# Antibody variants against a DUF86 domain-containing protein

The target, a bacterial DUF86 domain-containing protein: MPRDEAALLDAARFAQNIQDLMQGIDRHHFNSDLRTQSAILYQLTVLGEAVKRLSMEFRQRHLEIEWKAIAGLRDKVTHQYDQVDLDIVWETVQRDIPDFLEKLAPLLPPNPS

The starting antibody Fv, numbered sequentially along each chain: VH: QVQLQESGPGLVKPSETLSLTCTVSGFPISMYHIHWVRQAPGKGLEWLGVINSKGEASYNTPFTSRLTISVDTSKNQFSLKLSSVTAADTAVYYCARGFIMRMDHWGQGTLVTVSS VL: EIVLTQSPDFQSVTPKEKVTITCRASQSIEKLLHWYQQKPDQSPKLLIKHASSLHSGIPSRFSGSGSGTDFTLTINSLEAEDAATYYCQQYGSMLTTFGQGTKLEIK

Backbone model:
Amino acid sequence: MPRDEAALLDAARFAQNIQDLMQGIDRHHFNSDLRTQSAILYQLTVLGEAVKRLSMEFRQRHLEIEWKAIAGLRDKVTHQYDQVDLDIVWETVQRDIPDFLEKLAPLLPPNPS
Amino acid sequence: QVQLQESGPGLVKPSETLSLTCTVSGFPISMYHIHWVRQAPGKGLEWLGVINSKGEASYNTPFTSRLTISVDTSKNQFSLKLSSVTAADTAVYYCARGFIMRMDHWGQGTLVTVSS
Amino acid sequence: EIVLTQSPDFQSVTPKEKVTITCRASQSIEKLLHWYQQKPDQSPKLLIKHASSLHSGIPSRFSGSGSGTDFTLTINSLEAEDAATYYCQQYGSMLTTFGQGTKLEIK
């Protein structure tokens, strides 16, 4: 229970960091911005680690989220020999991250208002 | 229940600053971006800008010199200030939340009229 | 700036008909386009995400398609409650913009 809550909060934070990194950025800027690319790749890594810390019981209760796919996002964007595919990173950020956050948000503990 | 509520003066004089507040509840503001969009009477939607809960804002190009968007996280409030207004700034002003650029919940909007 | 041009500006429609609204971008935006519905005197409501993904709670009679510069919103068997103005939004650049709107009215 508290372990799952902490992992959920971490997953939310890492996915939201990706959203913030992409604020005000188009494809052209993204393709040339190595700092942003590197920061996104790091966030995808720690997002996957946070998802893996969730209990099997929690994940089985929330099958609306494809947990294995989220845990594998970092690998999804990398070709063999650790080459990053920027087209896949761009698609991941523009589609998969907001889709994940939409499904994750109802599961989060209440925040103070 | 997700709520966003715009508030502020309905009438602003030309050359003055339009100030609005968006008060939000029912969701963690750290998870979302807040957008401001306006709609002149009988016209379409015009995106003004976006802000995250850290206070980092991005503005539509025509507004970069006149627009400030800010956040007070302790009050769950987002603010919009548009300086040097003219009649062309008369519109319904909306705040909306979203992930990246998808605005999934909108406030009811507030009409601001710029008139002498 | 990426300009979105919708067609038609206005259409008078009959219930049960299939309705198609188009949105054309002045340059490729891949699939970075959303659709919104705005009923009279209401706030806009998100319908379609990322060109083709139906937003939660939106009836399945709505669908979206397209990529690049040409996008379509389809209402497959119109209902009276679908009388509204429809807007496309591009987010392919940091200067997100909306189309001018397509107003549907029931005959």

All structures and shifts in binding were computed, not measured.

1. The first variant changed Y to E at heavy-chain position 32, where the tyrosine only grazed target A105. The complex was predicted to be far looser than with the starting design, which remained the incumbent. No reliable pose emerged. So slight a contact hardly explained the loss, though the ring may have supported its own loop.

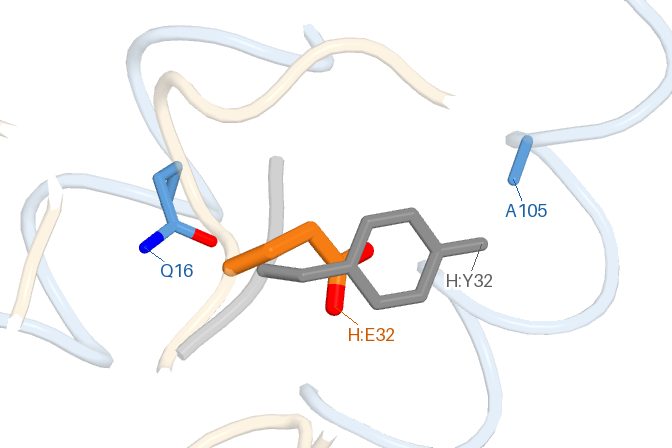
Y to E at heavy-chain position 32, overlaid on the earlier pose, with the old side chain gray, the new one orange, and target Q16 and A105 blue. In every panel, a dashed line is a polar contact in that particular model; only those that persist from model to model count as bonds in the text.

2. Y to E at light-chain position 91 replaced a ring that rested against target Q94. The predicted verdict was a large loss. The antibody could not be placed with confidence, perhaps because a carboxylate was costly to bury where a broad aromatic face had been.

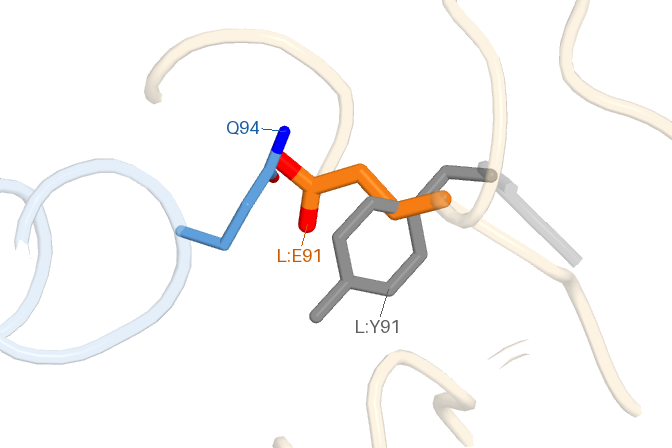
Y to E at light-chain position 91, overlaid on the earlier pose beside target Q94.

3. R to N at heavy-chain position 102 removed an arginine that lay against target P98 and formed salt bridges with target D99 and E102. The incumbent was expected to be much the better binder. The variant had no dependable pose, probably because short, neutral asparagine could replace neither salt bridge.

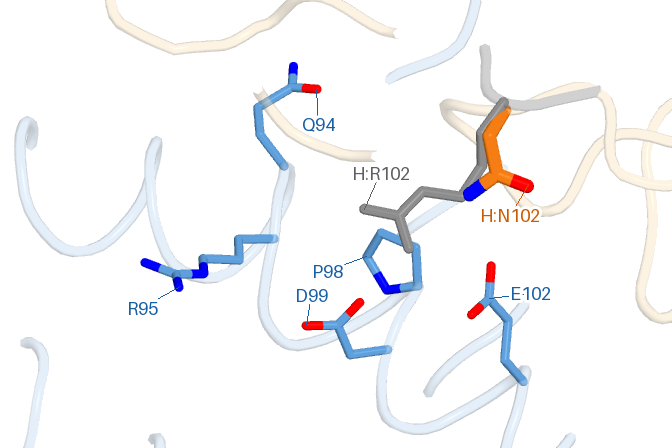
R to N at heavy-chain position 102, overlaid on the earlier pose near target P98, D99 and E102.

4. This variant paired M to V at heavy-chain position 31 with M to T at light-chain position 94. The former methionine touched target A12 and L108 and made a backbone hydrogen bond to target Q19, while the latter met target G24. The pair seemed to hurt predicted binding badly. No convincing pose resulted. Both side chains had lost reach, but the blame could not be divided.

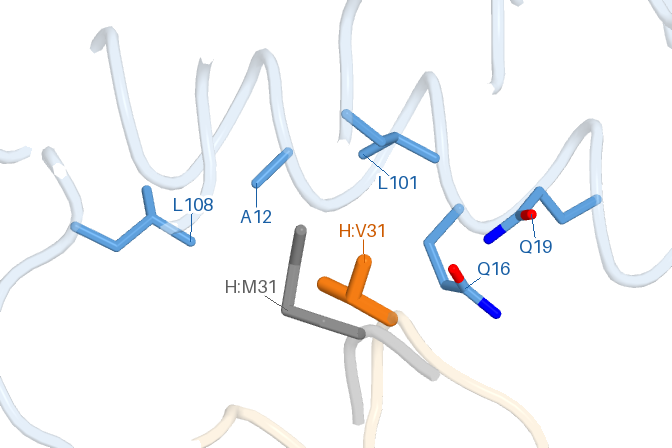
M to V at heavy-chain position 31, overlaid on the earlier pose near target A12, Q19 and L108.

5. F to L at heavy-chain position 99 altered a residue nestled against target P98, L101 and E102. The complex was predicted to be tighter, and this variant became the incumbent. Leucine kept target L101 and E102 and, in this model, traded P98 for Q19. A smaller hydrophobic group may have fitted more comfortably between the helices.

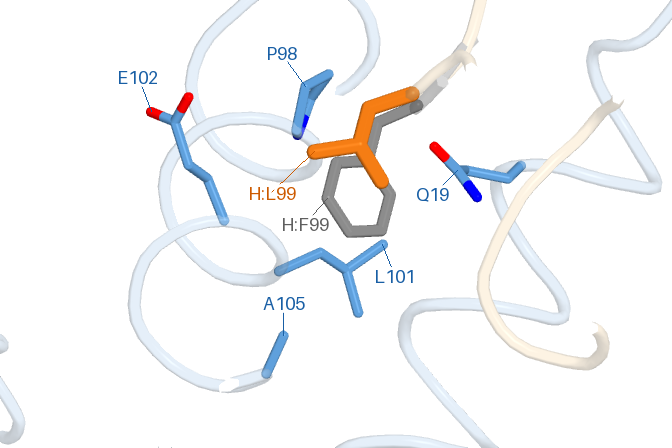
F to L at heavy-chain position 99, among target Q19, P98, L101 and E102.

6. A to N at heavy-chain position 57 came with H to Q at light-chain position 50. The alanine brushed target Q23, while the histidine hydrogen-bonded to target E91 and leaned on R95. The computed verdict was a heavy loss. There was no trustworthy pose to inspect. Losing the histidine's contacts was a plausible cause, though neither mutation was tested alone.

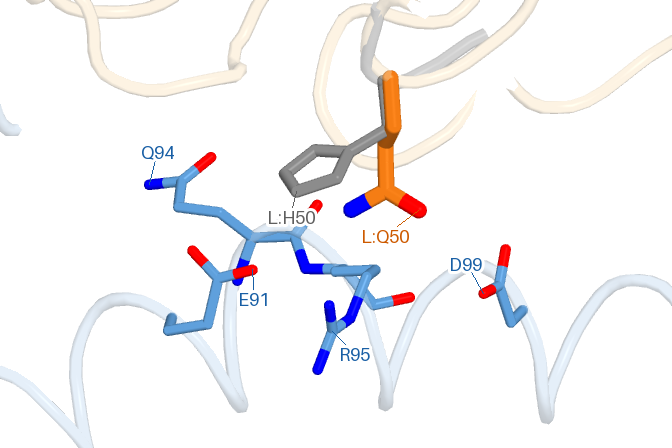
H to Q at light-chain position 50, overlaid on the earlier pose near target E91 and R95.

7. Next came S to P at heavy-chain position 58 and E to D at light-chain position 30. The serine skimmed target Q23 and G24, and the glutamate formed a salt bridge with target R27. The incumbent was expected to bind far better. Yet aspartate kept the bridge, proline packed against target Q23, and heavy-chain H33 gained a hydrogen bond to that glutamine. The contacts did not explain the result, although proline may have strained the backbone.

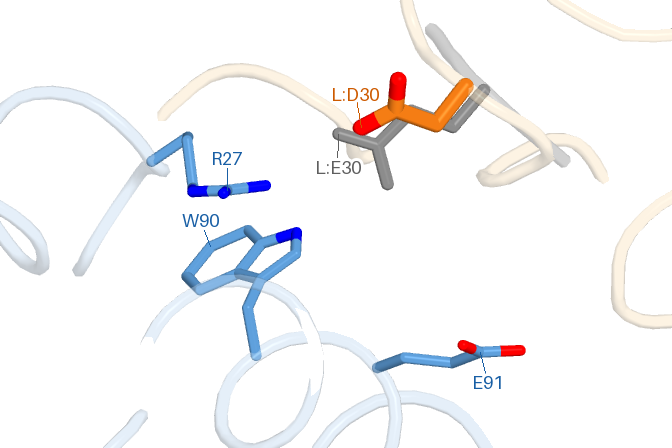
E to D at light-chain position 30, near target R27, W90 and E91.

8. S to T at heavy-chain position 58 changed only that serine at the edge of target Q23 and G24. The mutation seemed to help predicted binding and was carried forward. Threonine hydrogen-bonded to target Q23, as serine had in the starting model. Its extra methyl group may have held the hydroxyl in place more steadily.

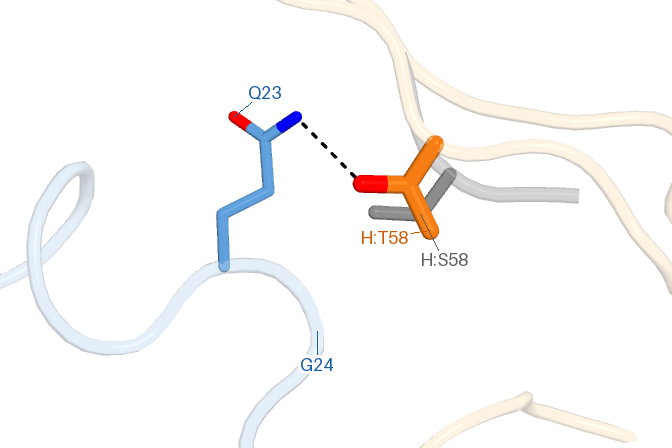
S to T at heavy-chain position 58, beside target Q23 and G24.

9. Y to T at heavy-chain position 32 accompanied H to D at light-chain position 50. The tyrosine lightly touched target Q16 and A105, and the histidine engaged target E91 and R95. The complex was predicted to be much looser than the incumbent's. The antibody adopted a different pose, with threonine grazing target A105 and aspartate forming a salt bridge to target R13. Repulsion from target E91 may have disfavored the original arrangement.

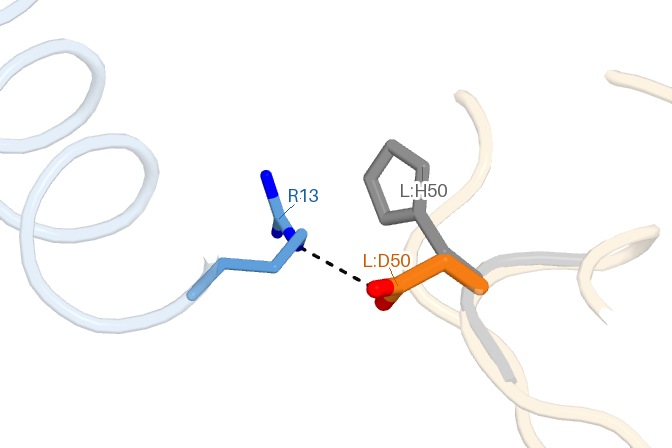
H to D at light-chain position 50 near target R13, with the old binder overlaid on the new pose.

10. This variant combined L to Y at heavy-chain position 99 with R to G at heavy-chain position 102. The leucine contacted target L101 and E102, while the arginine engaged target P98, D99 and E102. The predicted verdict was a steep loss. No pose was reliable. Removing the arginine could have been enough, as in variant 3, so the tyrosine's effect remained unknown.

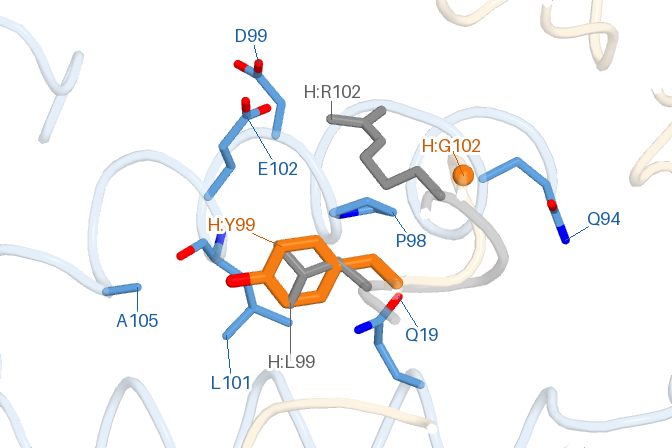
L to Y at heavy-chain position 99 and R to G at heavy-chain position 102, near target P98, D99, L101 and E102.

11. N to K at heavy-chain position 52 replaced an asparagine that sat against target D20. The incumbent was expected to remain the better binder. Lysine touched target D20 and Q23 and hydrogen-bonded to the backbone of D20, but heavy-chain K54 lost its salt bridge to that aspartate. Two lysines so close together may have repelled each other.

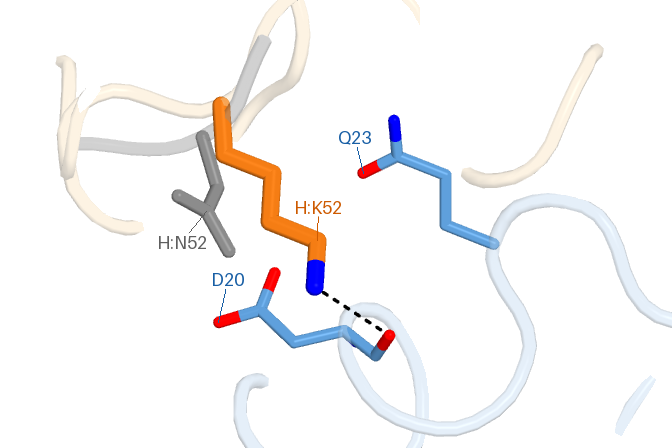
N to K at heavy-chain position 52, beside target D20 and Q23.

12. T to Q at heavy-chain position 58 exchanged the threonine that hydrogen-bonded to target Q23. The change seemed to hurt modelled binding severely. Glutamine bonded to the backbone of target G24 instead, and heavy-chain N52 lost its packing against target D20. The longer side chain may have nudged the loop out of position.

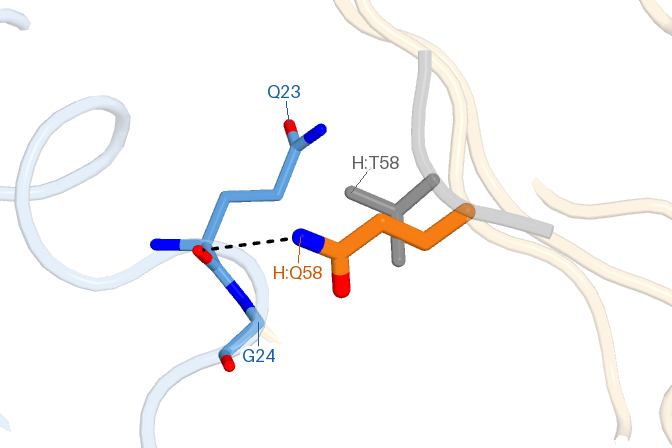
T to Q at heavy-chain position 58, beside target Q23 and G24.

13. N to E at heavy-chain position 52 was joined by E to R at light-chain position 30. The old residues had respectively touched target D20 and paired with target R27. The complex was predicted to be far looser than the incumbent's. No credible pose appeared. Each mutation would have brought like charges together, so either could have been responsible.

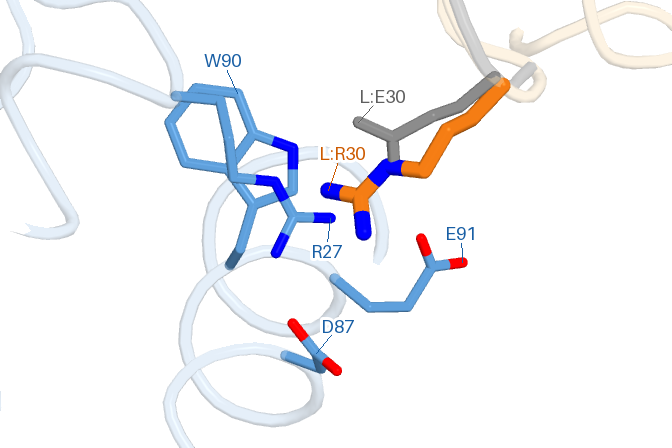
E to R at light-chain position 30, overlaid on the earlier pose near target R27, W90 and E91.

14. The heavy chain then took F to I at position 27 and L to R at position 99. The phenylalanine had no lasting target contact, while the leucine met target L101 and E102. The computed verdict was a large loss. Arginine kept both contacts and isoleucine just reached target N111, which explained little. A partly buried charge or disturbed packing within the antibody might have been the cost.

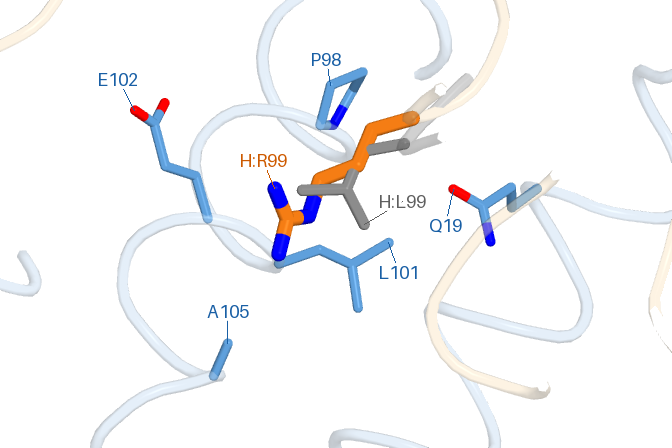
L to R at heavy-chain position 99, near target L101 and E102.

15. M to I at heavy-chain position 31 came with M to G at light-chain position 94. The first methionine contacted target A12, Q19 and L108, and the second lay along target G24, I25 and D26. The variant was expected to outperform the incumbent, and took its place. Isoleucine kept the old contacts and added target Q16, L101 and A105, while glycine scarcely met the target. Heavy-chain P28 and Y32 settled against target L108 and A105 respectively, although heavy-chain E56 drew near the like-charged target D20. Broader hydrophobic packing was a plausible reason, but neither mutation could be credited alone.

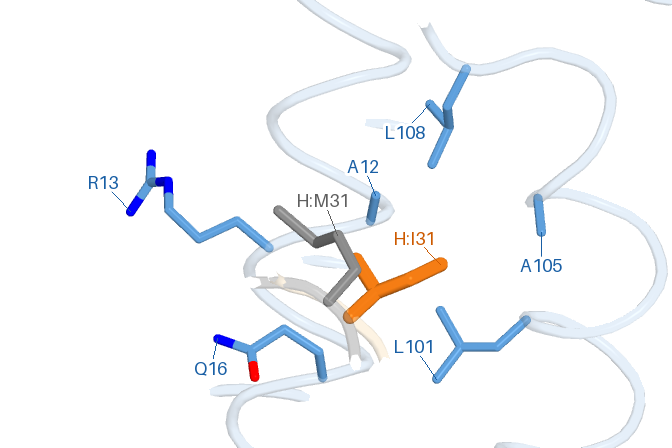
M to I at heavy-chain position 31, among target A12, Q16, L101, A105 and L108.

16. I to S at heavy-chain position 100 shortened a residue that packed against target Q19 and P98 and made a backbone hydrogen bond to Q19. The change seemed to do little to predicted binding, and the incumbent stayed. Serine only brushed target Q19, while heavy-chain N52 moved its hydrogen bond from target D20 to Q23. The isoleucine apparently mattered less than its contacts suggested.

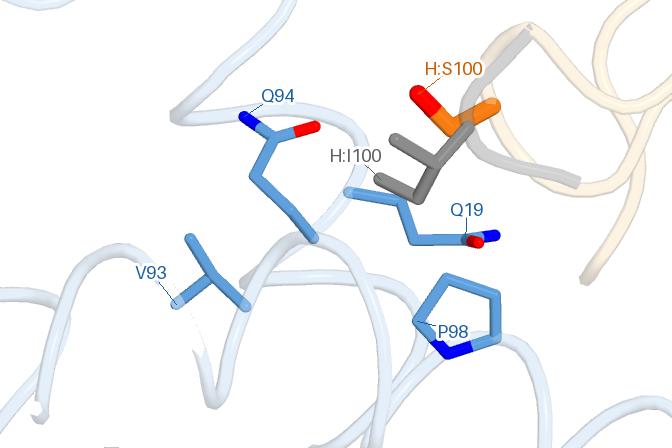
I to S at heavy-chain position 100, near target Q19 and P98.

17. K to L at heavy-chain position 54 was paired with L to F at heavy-chain position 99. The lysine formed a salt bridge with target D20, and the leucine touched target P98, L101 and E102. The incumbent was expected to be by far the better binder. The new leucine hardly reached target D20, while phenylalanine kept its position's contacts and added target Q19. Heavy-chain N52 and light-chain H55 gained hydrogen bonds to target Q23 and E102 respectively, and heavy-chain E56 no longer crowded target D20. The lost bridge and the return of the ring probably outweighed those gains.

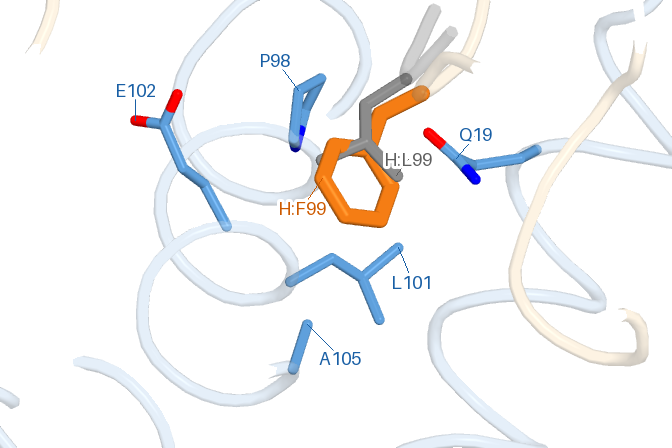
L to F at heavy-chain position 99, among target Q19, P98, L101 and E102.

The best design overall was variant 15, predicted to bind far better than the start. It carried M to I at position 31, S to T at position 58 and F to L at position 99 in the heavy chain, plus M to G at light-chain position 94.

Its sequence: VH: QVQLQESGPGLVKPSETLSLTCTVSGFPISIYHIHWVRQAPGKGLEWLGVINSKGEATYNTPFTSRLTISVDTSKNQFSLKLSSVTAADTAVYYCARGLIMRMDHWGQGTLVTVSS VL: EIVLTQSPDFQSVTPKEKVTITCRASQSIEKLLHWYQQKPDQSPKLLIKHASSLHSGIPSRFSGSGSGTDFTLTINSLEAEDAATYYCQQYGSGLTTFGQGTKLEIK

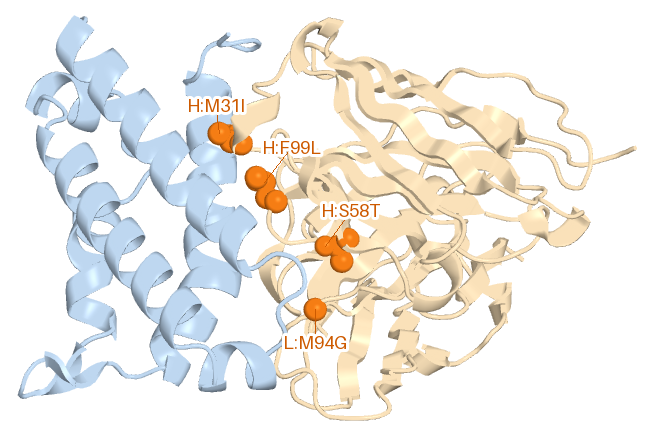
The final complex, with the target pale blue, the binder pale orange and the side chains that differ from the start as orange spheres.

Against this target, the predictions favored medium-sized aliphatic side chains near target L101: leucine at heavy-chain position 99, and isoleucine at heavy-chain position 31 when paired with glycine at light-chain position 94. Around target D20 and Q23, they preferred compact polar residues, heavy-chain N52 and T58, to longer ones. They also favored complementary charges, most clearly heavy-chain R102 against target D99 and E102. Heavy-chain K54 opposite target D20, light-chain E30 opposite target R27 and light-chain H50 opposite target E91 looked worth keeping too, though that evidence came only from paired mutations.

Heavy-chain position 100 tolerated serine. The changes to avoid, by these predictions, were replacing heavy-chain Y32 or light-chain Y91 with glutamate, giving up salt bridges, and adding a second lysine beside heavy-chain K54.